Mutating an antibody Fv against a DUF937 domain-containing protein

The target is a DUF937 domain-containing protein, with the sequence: MGILDTIQSLAGQVGQDSQGDQAKVAGGFIQALTQHPEGIQGILNSFTQNGMAEHVGAWSNGQTAAATPDQIQQGLAGTGLIEKTAEHAGVSPQVVQAALTTVLPMLVQHFAPGGQAAPQSSLGGLATQFLSRFA

The starting Fv, numbered sequentially along each chain, is: VH: EVQLVESGGGLVQPGGSLRLSCAASGFDLFLSAMTWVRQAPGKGLEWIGYIIPILNIAYYASWAKSRSTISRDTSKNTVYLQMGSLRAEDMAVYYCARRPIMEFEGLDAWGQGTTVTVSS VL: AIRMTQSPSSFSASTGDRVTITCQASESISSYLSWYQQKPGKAPKLLIYYASSLQSGVPSRFSGSGSGTDFTLTISSLQPEDFATYYCAQDPSIDTLQGVFGGGTKVEIK

The predicted pose of the binder on its target:
């Protein structure tokens, strides 16, 4: 079973709805994170630097803090993550921003609990799985 | 050590519903595809559905889609199956099983199963 | 949906026999096929994944082969603990969202 294969099949069955886009963006974002110099810590740093420390703080503590697509763009500004995700997922940056409103809180909660970013190596298995799909 | 423990089985009435839990230990449930499979008495294995890693997106057998929900709570390392509109043919042992993050592995860990009995 | 046809549905065999069980998919599933063993009252146990890869802890007398639509599980020398029911399963993969089990093959002692 490939995560990316499952994601792509869902998009074909339900069309280009938010679930299909969320799945494509999740795969692309994880791949972009494995290539990012700071990885998950870069997300925390960027949101803090862009005035959105409260969002990542809430997410890392398991709390729901809604973010708009514009806030996602602002929080990740300068990281290159939105652009790289769009390349990997095969969708527009606007679609990435919209999907990350759901995906990013889940990733931060899991990989940065209490504000403690997981090591880059924790993503390696996921990145390898996605890369074997493209090879 | 990887373990999966199903619970929530028991006697239900036709038209009723079931809510099953699958508690996981020894691995990160967030990164695994978690699967529900059932087996009616004297019958073979029947796939119900699974929830993909990372997201709360689940896929179902066509017969299950209209009346089933698979979800997870990663804070409790637990996967759930809810199924409504129960019938006699839903009487079965219900198993949860793990497909690890590696793309080509099958269901390499199974729980002991929990039995659902549907009375007339 | 893909249909998996398993043959035979049952048979009797003696310890030491070479046993072959086949599984046919209604359309190509590449190598996304697994084999499971189940004893009465127990959960299934994974034997083979990706058509031919032996799961850790499974004896080397078990082997799988095939790709596309036709797959085979072989037990080279049947042991007393191998009397069980065997299932093939199509794993969810590219172009499919569903897992599907074959109908099972019961191996009984002669």
């Amino acid at each position: 079973m490939g995560i990316l294969d499952t994601i792509q099949s869902l998009a074909g069955q339900v069309g280009q709805d938010s679930q299909g886009d969320q799945a494509k963006v999740a795969g692309g974002f994880i791949q972009a994170l494995t290539q990012h110099p700071e990885g998950i810590q870069g997300i925390l740093n960027s949101f803090t630097q862009n005035g959105m420390a409260e969002h990542v703080g809430a997410w890392s503590n398991g709390q729901t803090a809604a973010a708009t697509p514009d806030q996602i763009q602002q929080g990740l500004a300068g990281t290159g993550l939105i652009e790289k995700t769009a390349e990997h997922a095969g969708v527009s940056p606007q679609v990435v921003q919209a999907a990350l409103t759901t995906v990013l809180p889940m990733l931060v909660q899991h990989f940065a609990p209490g504000g403690q970013a997981a090591p880059q190596s924790s993503l390696g298995g996921l990145a390898t799985q996605f890369l074997s799909r493209f090879a | 050590e990887v373990q999966l423990v199903e619970s929530g089985g028991g006697l239900v009435q036709p038209g009723g519903s079931l809510r099953l839990s699958c508690a996981a230990s020894g691995f990160d449930l967030f990164l695994s595809a978690m699967t529900w499979v059932r087996q009616a008495p004297g019958k073979g294995l029947e796939w119900i559905g699974y929830i993909i890693p990372i997201l709360n997106i689940a896929y179902y057998a066509s017969w299950a889609k209209s009346r089933s929900t698979i979800s997870r709570d990663t804070s409790k390392n637990t996967v759930y199956l809810q199924m409504g509109s129960l019938r006699a043919e839903d009487m079965a042992v219900y198993y949860c099983a793990r497909r690890p993050i590696m793309e080509f592995e099958g269901l390499d860990a199974w729980g002991q199963g929990t039995t659902v009995t549907v009375s007339s | 949906a893909i249909r998996m046809t398993q043959s035979p549905s049952s048979f009797s065999a003696s310890t030491g026999d070479r046993v072959t069980i086949t599984c046919q998919a209604s359309e190509s599933i590449s190598s996304y096929l697994s084999w499971y063993q189940q004893k009465p009252g127990k959960a299934p146990k994974l034997l083979i994944y990706y058509a031919s890869s032996l799961q850790s802890g499974v004896p080397s007398r078990f082997s799988g082969s095939g790709s596309g639509t036709d797959f085979t599980l072989t037990i080279s020398s049947l042991q007393p603990e191998d009397f069980a029911t065997y299932y093939c399963a199509q794993d969810p993969s590219i172009d499919t969202l569903q897992g599907v089990f074959g109908g099972g093959t019961k191996v009984e002692i002669k």

Nothing here is measured at the bench; all structures and binding effects are computational predictions.

Trial 1 checks heavy F30G in silico, and it looks like a downgrade in predicted binding. The parent, for now the starting design, has no reliable placement on the target, and neither does the variant. Glycine removes an aromatic side chain from CDR-H1 and allows the backbone more freedom, but there are no dependable contacts to show whether either matters. The mutation is dropped.

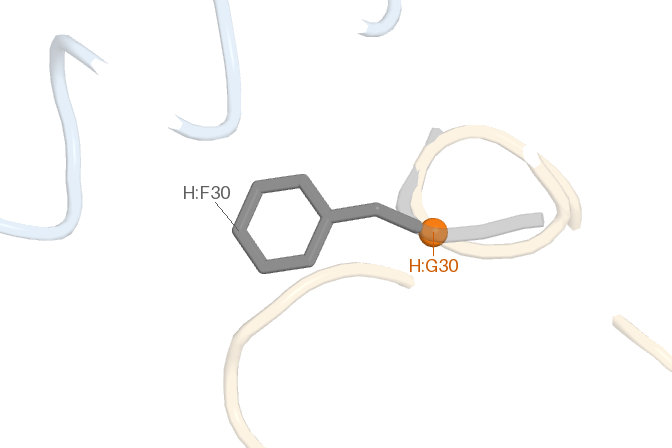
Heavy F30G with the parent laid onto the variant's pose and no target residue near enough to draw; close-ups show the old side chain in gray, the new one in orange and target residues in blue. The close-ups each come from a single predicted structure, whose polar contacts are dashed; the text goes by what most predictions agree on, which may be fewer bonds.

Trial 2 is heavy F30P, and for this variant the modelled interface binds worse. Its position on the target is still uncertain. Proline restricts the backbone where glycine frees it, so the shared loss of the phenyl ring is a possible reason that both fall behind. The parent keeps heavy F30.

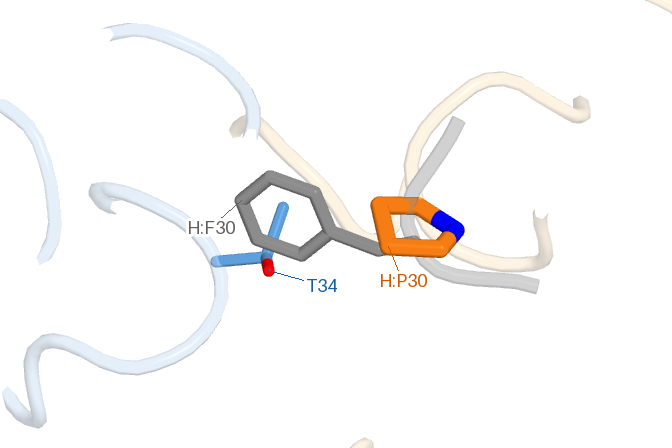
Heavy F30P beside target T34, with the parent laid onto the variant's pose.

In trial 3 the heavy N56G variant, set against the parent, is predicted to be a weaker binder. The mutation strips a small polar side chain from CDR-H2. Neither design docks convincingly, so contacts cannot explain the decline, and the asparagine stays.

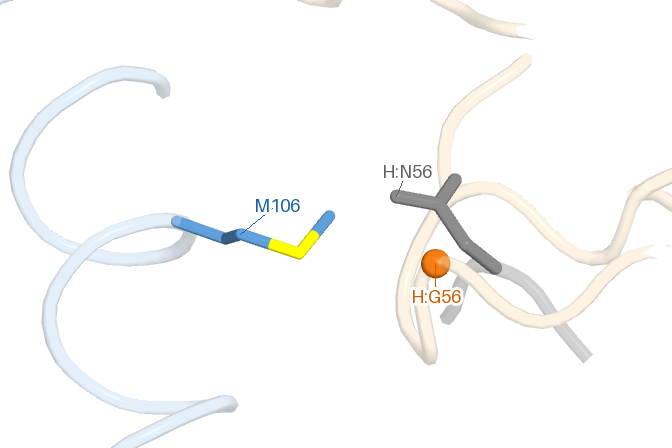
Heavy N56G near target M106.

As for heavy I54F in trial 4, the binder ends up binding worse in the prediction. This CDR-H2 position remains hydrophobic but trades a branched side chain for a larger, flat ring. The extra bulk does not settle the Fv on a site, and I cannot tell whether it causes a clash. Heavy I54 is retained.

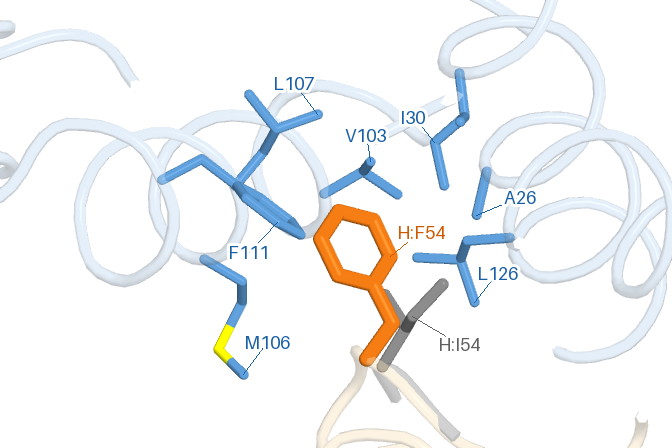
Heavy I54F among target A26, I30, V103, M106, L107, F111 and L126.

Trial 5 combines heavy N56H with light P92A, and my guess from the model is that the pair weakens binding. Histidine puts a polar ring into CDR-H2, while alanine lifts a proline constraint from CDR-L3. The binding mode remains unresolved, and the two effects cannot be separated. Neither mutation is kept.

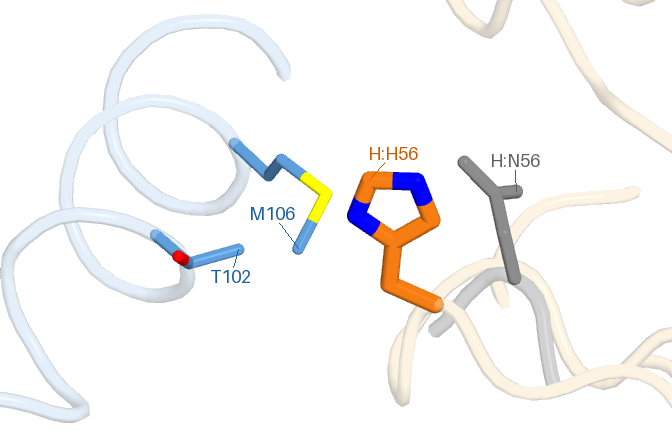
Heavy N56H near target T102 and M106.

Trial 6 is heavy I101N, and the predicted affinity it confers far exceeds that of the parent. The Fv now takes up a well-defined position, with the new CDR-H3 asparagine resting against Q129 on a helix near the target's C-terminus. A small amide plausibly suits this polar neighbor better than isoleucine, which may favor competing placements against hydrophobic surface. No hydrogen bond from the asparagine is evident, so this one contact does not fully explain so large a gain. The variant becomes the parent.

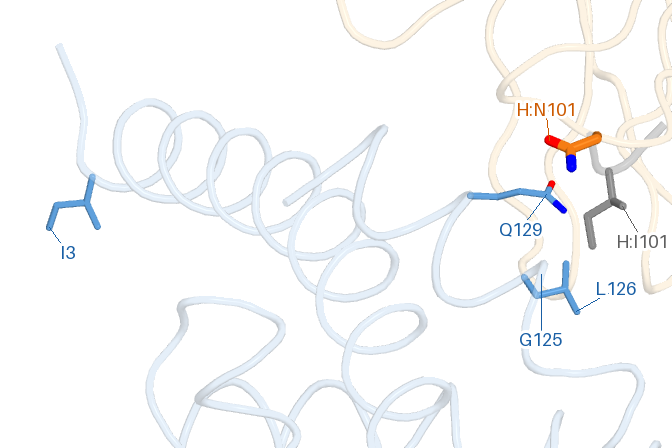
Heavy I101N with target I3, G125, L126 and Q129.

Trial 7 checks heavy E103F in silico, and it looks like a large downgrade in predicted binding. In the parent, this CDR-H3 glutamate lies against target S132 and hydrogen-bonds to it. With phenylalanine, the model no longer places the Fv reliably. The ring cannot stand in for a carboxylate as a partner for the serine hydroxyl, and it probably fits this polar spot poorly. Heavy E103 stays.

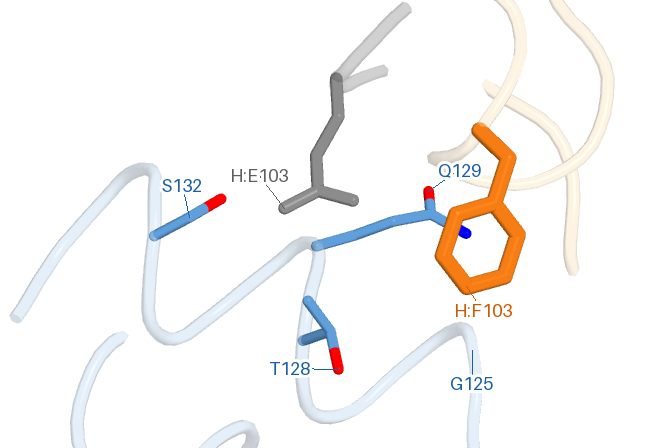
Heavy E103F laid onto the parent's pose, with target G125, T128, Q129 and S132.

Trial 8 pairs heavy F30L with heavy L31M, and for this variant the interface is predicted to bind far worse. In the parent's CDR-H1, F30 sits against target M106 and H110, and L31 meets target L126. The variant has no dependable docking arrangement. Both replacements are hydrophobic, which suggests that shape matters here too: leucine lacks the flat face of phenylalanine, and methionine is longer and more flexible than leucine. Either could be responsible, and both are dropped.

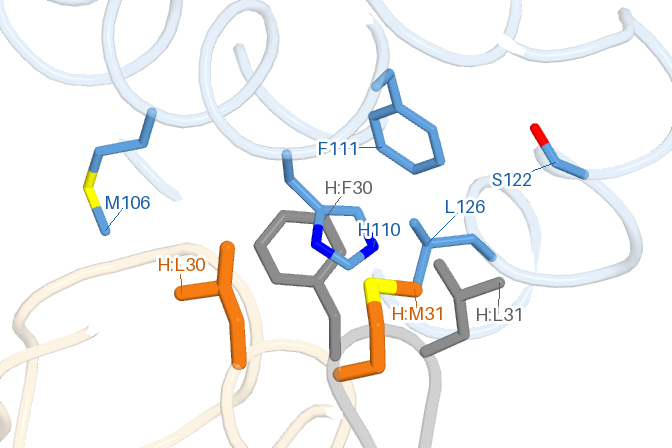
Heavy F30L and L31M with target M106, H110, F111, S122 and L126.

In trial 9 the light L97R variant, set against the parent, is a weaker binder by prediction. The CDR-L3 leucine only grazes target R133, and the arginine finds no lasting partner. The Fv also shifts: heavy Y50 and the backbone of light S93 lose their hydrogen bonds to R133, and heavy E103 comes away from target S132. Repulsion between the new arginine and R133 is a reasonable inference, and would explain why a residue with so little contact can disturb its neighbors. The parent is unchanged.

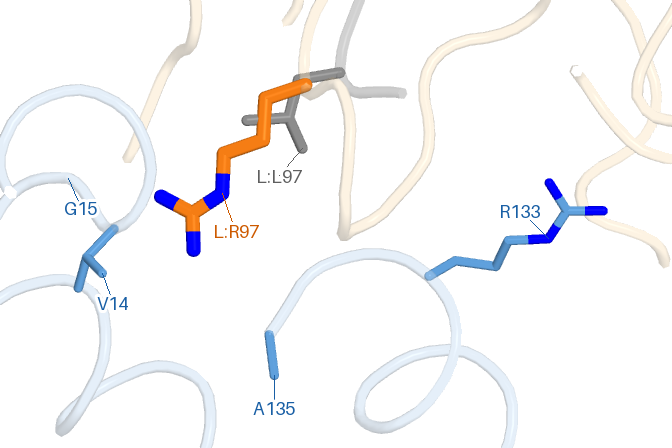
Light L97R with target V14, G15, R133 and A135.

As for light I94V in trial 10, the binder ends up with about the same predicted binding as before. The CDR-L3 isoleucine packs against target S132 and R133, whereas valine, one carbon smaller, just brushes them. Giving up that packing costs little, which suggests that hydrocarbon contact with these polar residues contributes little. With no gain, the mutation is not carried forward.

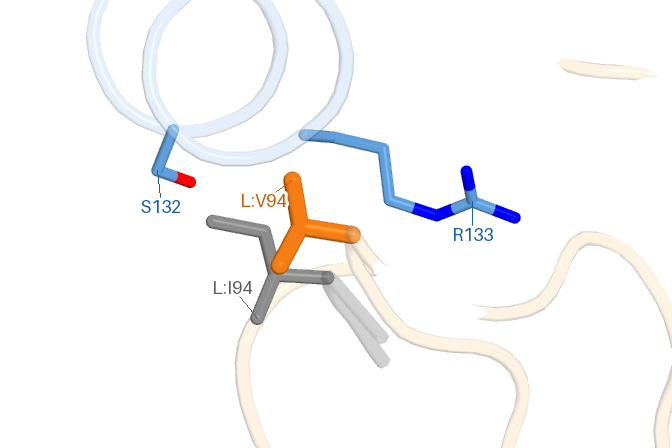
Light I94V beside target S132 and R133.

Trial 11 is light I94Q, and my guess from the model is that it strengthens binding. Glutamine gives up the contact with target S132 but still lies along R133, and it adds a hydrogen bond to the backbone of A135, the last target residue, just beyond the helix. Its methylenes can pack while its amide reaches a polar group, something neither isoleucine nor valine can do. That bond is the likely source of the gain. The new parent carries heavy I101N and light I94Q.

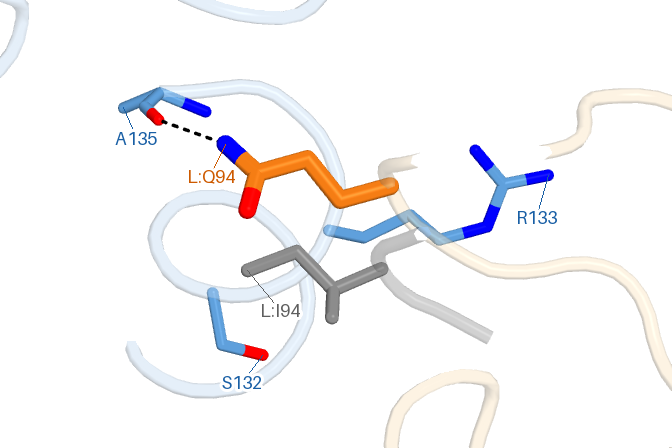
Light I94Q with target S132, R133 and A135.

Trial 12 combines heavy N101I with light Q94V, and the computed affinity trails that of the parent by a wide margin. The restored isoleucine leaves target Q129 for the hydrophobic L126, F130 and F134. The valine touches target S132, without the glutamine's contact with R133 or its bond to A135. The Fv moves as well. Heavy A33 and P53 pick up target F134, and heavy M102 picks up L126, but heavy P53 leaves F130, heavy I54 leaves L107, and heavy Y50 loses its hydrogen bond to R133.

New hydrophobic contacts therefore need not mean a better interface. Trials 6, 10 and 11 suggest that both mutations cost something, perhaps mostly by letting isoleucine draw CDR-H3 onto the hydrophobic patch, though this trial cannot divide the loss. Neither is kept.

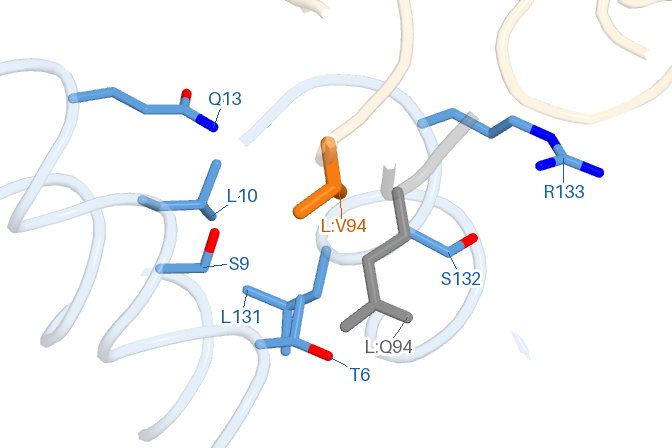
Light Q94V with target T6, S9, L10, Q13, L131, S132 and R133.

Trial 13 checks heavy L55I together with heavy I57K in silico, and the pair looks like a large downgrade in predicted binding. In the parent, these CDR-H2 residues rest on a helix early in the target sequence, L55 against Q22 and A23, and I57 against Q19. The variant cannot be positioned with any certainty. Isoleucine branches closer to the backbone than leucine and may fit less well over the small alanine, while lysine replaces a compact side chain with a long, charged one. The effects are not isolated, and both mutations are dropped.

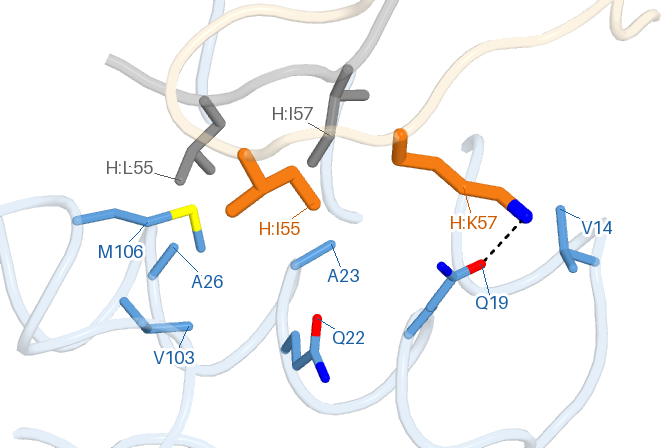
Heavy L55I and I57K with target Q19, Q22, A23 and neighboring residues.

Trial 14 pairs light L97M with light Q98T, and for this variant the modelled interface binds better. Where the leucine only skims target R133, the methionine packs against F134. Its flexible, sulfur-containing side chain suits an aromatic face, and it brings none of the charge that arginine does in trial 9. Light position 98 has no persistent contact with the target as either glutamine or threonine, and heavy I52 loses its contact with target F130. The methionine is the more visible explanation, but the threonine could act through the shape of CDR-L3, and neither is tested alone. Both join the parent.

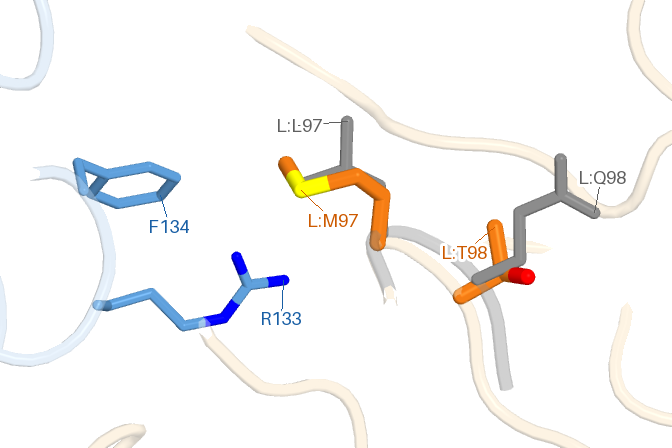
Light L97M and Q98T with target R133 and F134.

In trial 15 the heavy L31P variant, set against the parent, is predicted to be a much weaker binder. The leucine packs against target L126, and with proline the Fv no longer has a trustworthy placement. Proline has less reach and constrains the CDR-H1 backbone, so it probably cannot reproduce that leucine-to-leucine fit. Heavy L31 stays.

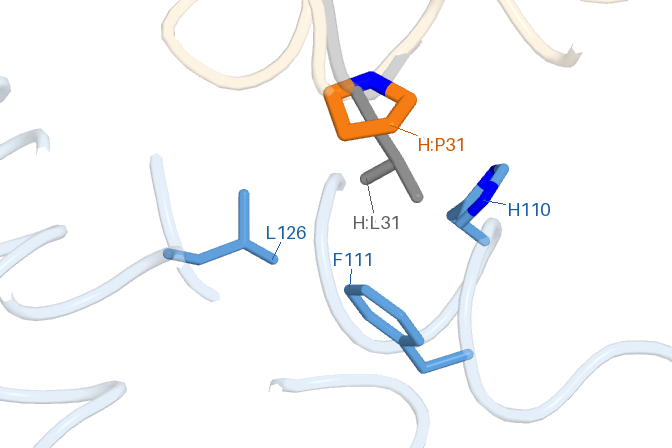
Heavy L31P laid onto the parent's pose, with target H110, F111 and L126.

As for heavy L31R in trial 16, the binder ends up binding far worse in the prediction. The leucine's packing on target L126 again gives way to an uncertain binding mode. Arginine is long enough, but it brings a charged group to a hydrophobic surface. Together with the proline result, this suggests that the position needs a nonpolar side chain of about leucine's size. The mutation is dropped.

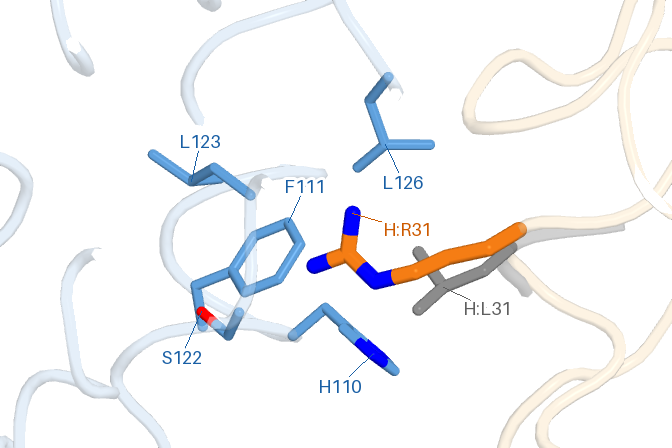
Heavy L31R laid onto the parent's pose, with target H110, F111, S122, L123 and L126.

The best design overall is the one from trial 14, carrying heavy I101N and light I94Q, L97M and Q98T. It is predicted to bind far better than the starting design, and its interface is modelled with confidence. Its sequence is: VH: EVQLVESGGGLVQPGGSLRLSCAASGFDLFLSAMTWVRQAPGKGLEWIGYIIPILNIAYYASWAKSRSTISRDTSKNTVYLQMGSLRAEDMAVYYCARRPNMEFEGLDAWGQGTTVTVSS VL: AIRMTQSPSSFSASTGDRVTITCQASESISSYLSWYQQKPGKAPKLLIYYASSLQSGVPSRFSGSGSGTDFTLTISSLQPEDFATYYCAQDPSQDTMTGVFGGGTKVEIK

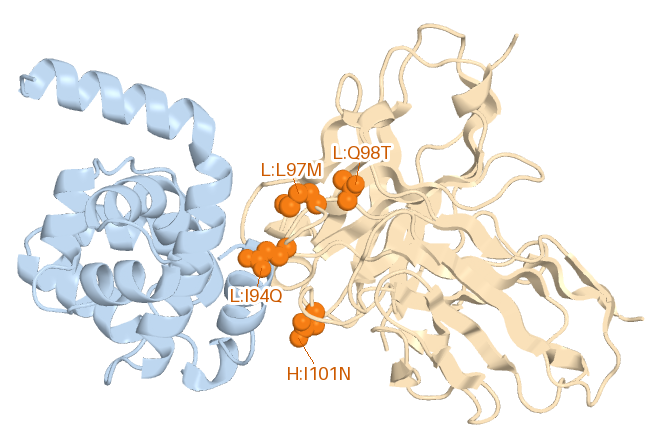
The final complex, with the target in pale blue, the binder in pale orange and side chains that differ from the start as orange spheres.

On this target, the predictions favor a binder that covers a hydrophobic patch on the helices with well-fitted nonpolar side chains. In CDR-H1, that means an aromatic residue at heavy 30 against target M106 and H110, and leucine at heavy 31 against L126, with heavy D28 hydrogen-bonding to H110. In CDR-H2, heavy I54 meets target L107, L126 and F130, heavy P53 meets F130, and heavy L55 and I57 extend the packing to Q22, A23 and Q19. Target F134 is covered by heavy I52, Y59 and M102 and by light M97. Several of these residues are never mutated, so their roles rest on the modelled structure alone.

Along the polar edge, from target Q129 to A135, the predictions favor polar partners: asparagine at heavy 101 beside Q129, glutamate at heavy 103 beside S132, and glutamine at light 94 reaching the A135 backbone. The backbone of heavy M102 hydrogen-bonds to target Q129, while heavy Y50 and the backbone of light S93 do the same for R133.

The predictions disfavor hydrophobic replacements at heavy 101, heavy 103 and light 94, proline or arginine at heavy 31, and the paired changes tried at heavy 30 and 31 and at heavy 55 and 57, even though most of those look conservative. They also argue against adding positive charge near target R133, which already has heavy R99 close by.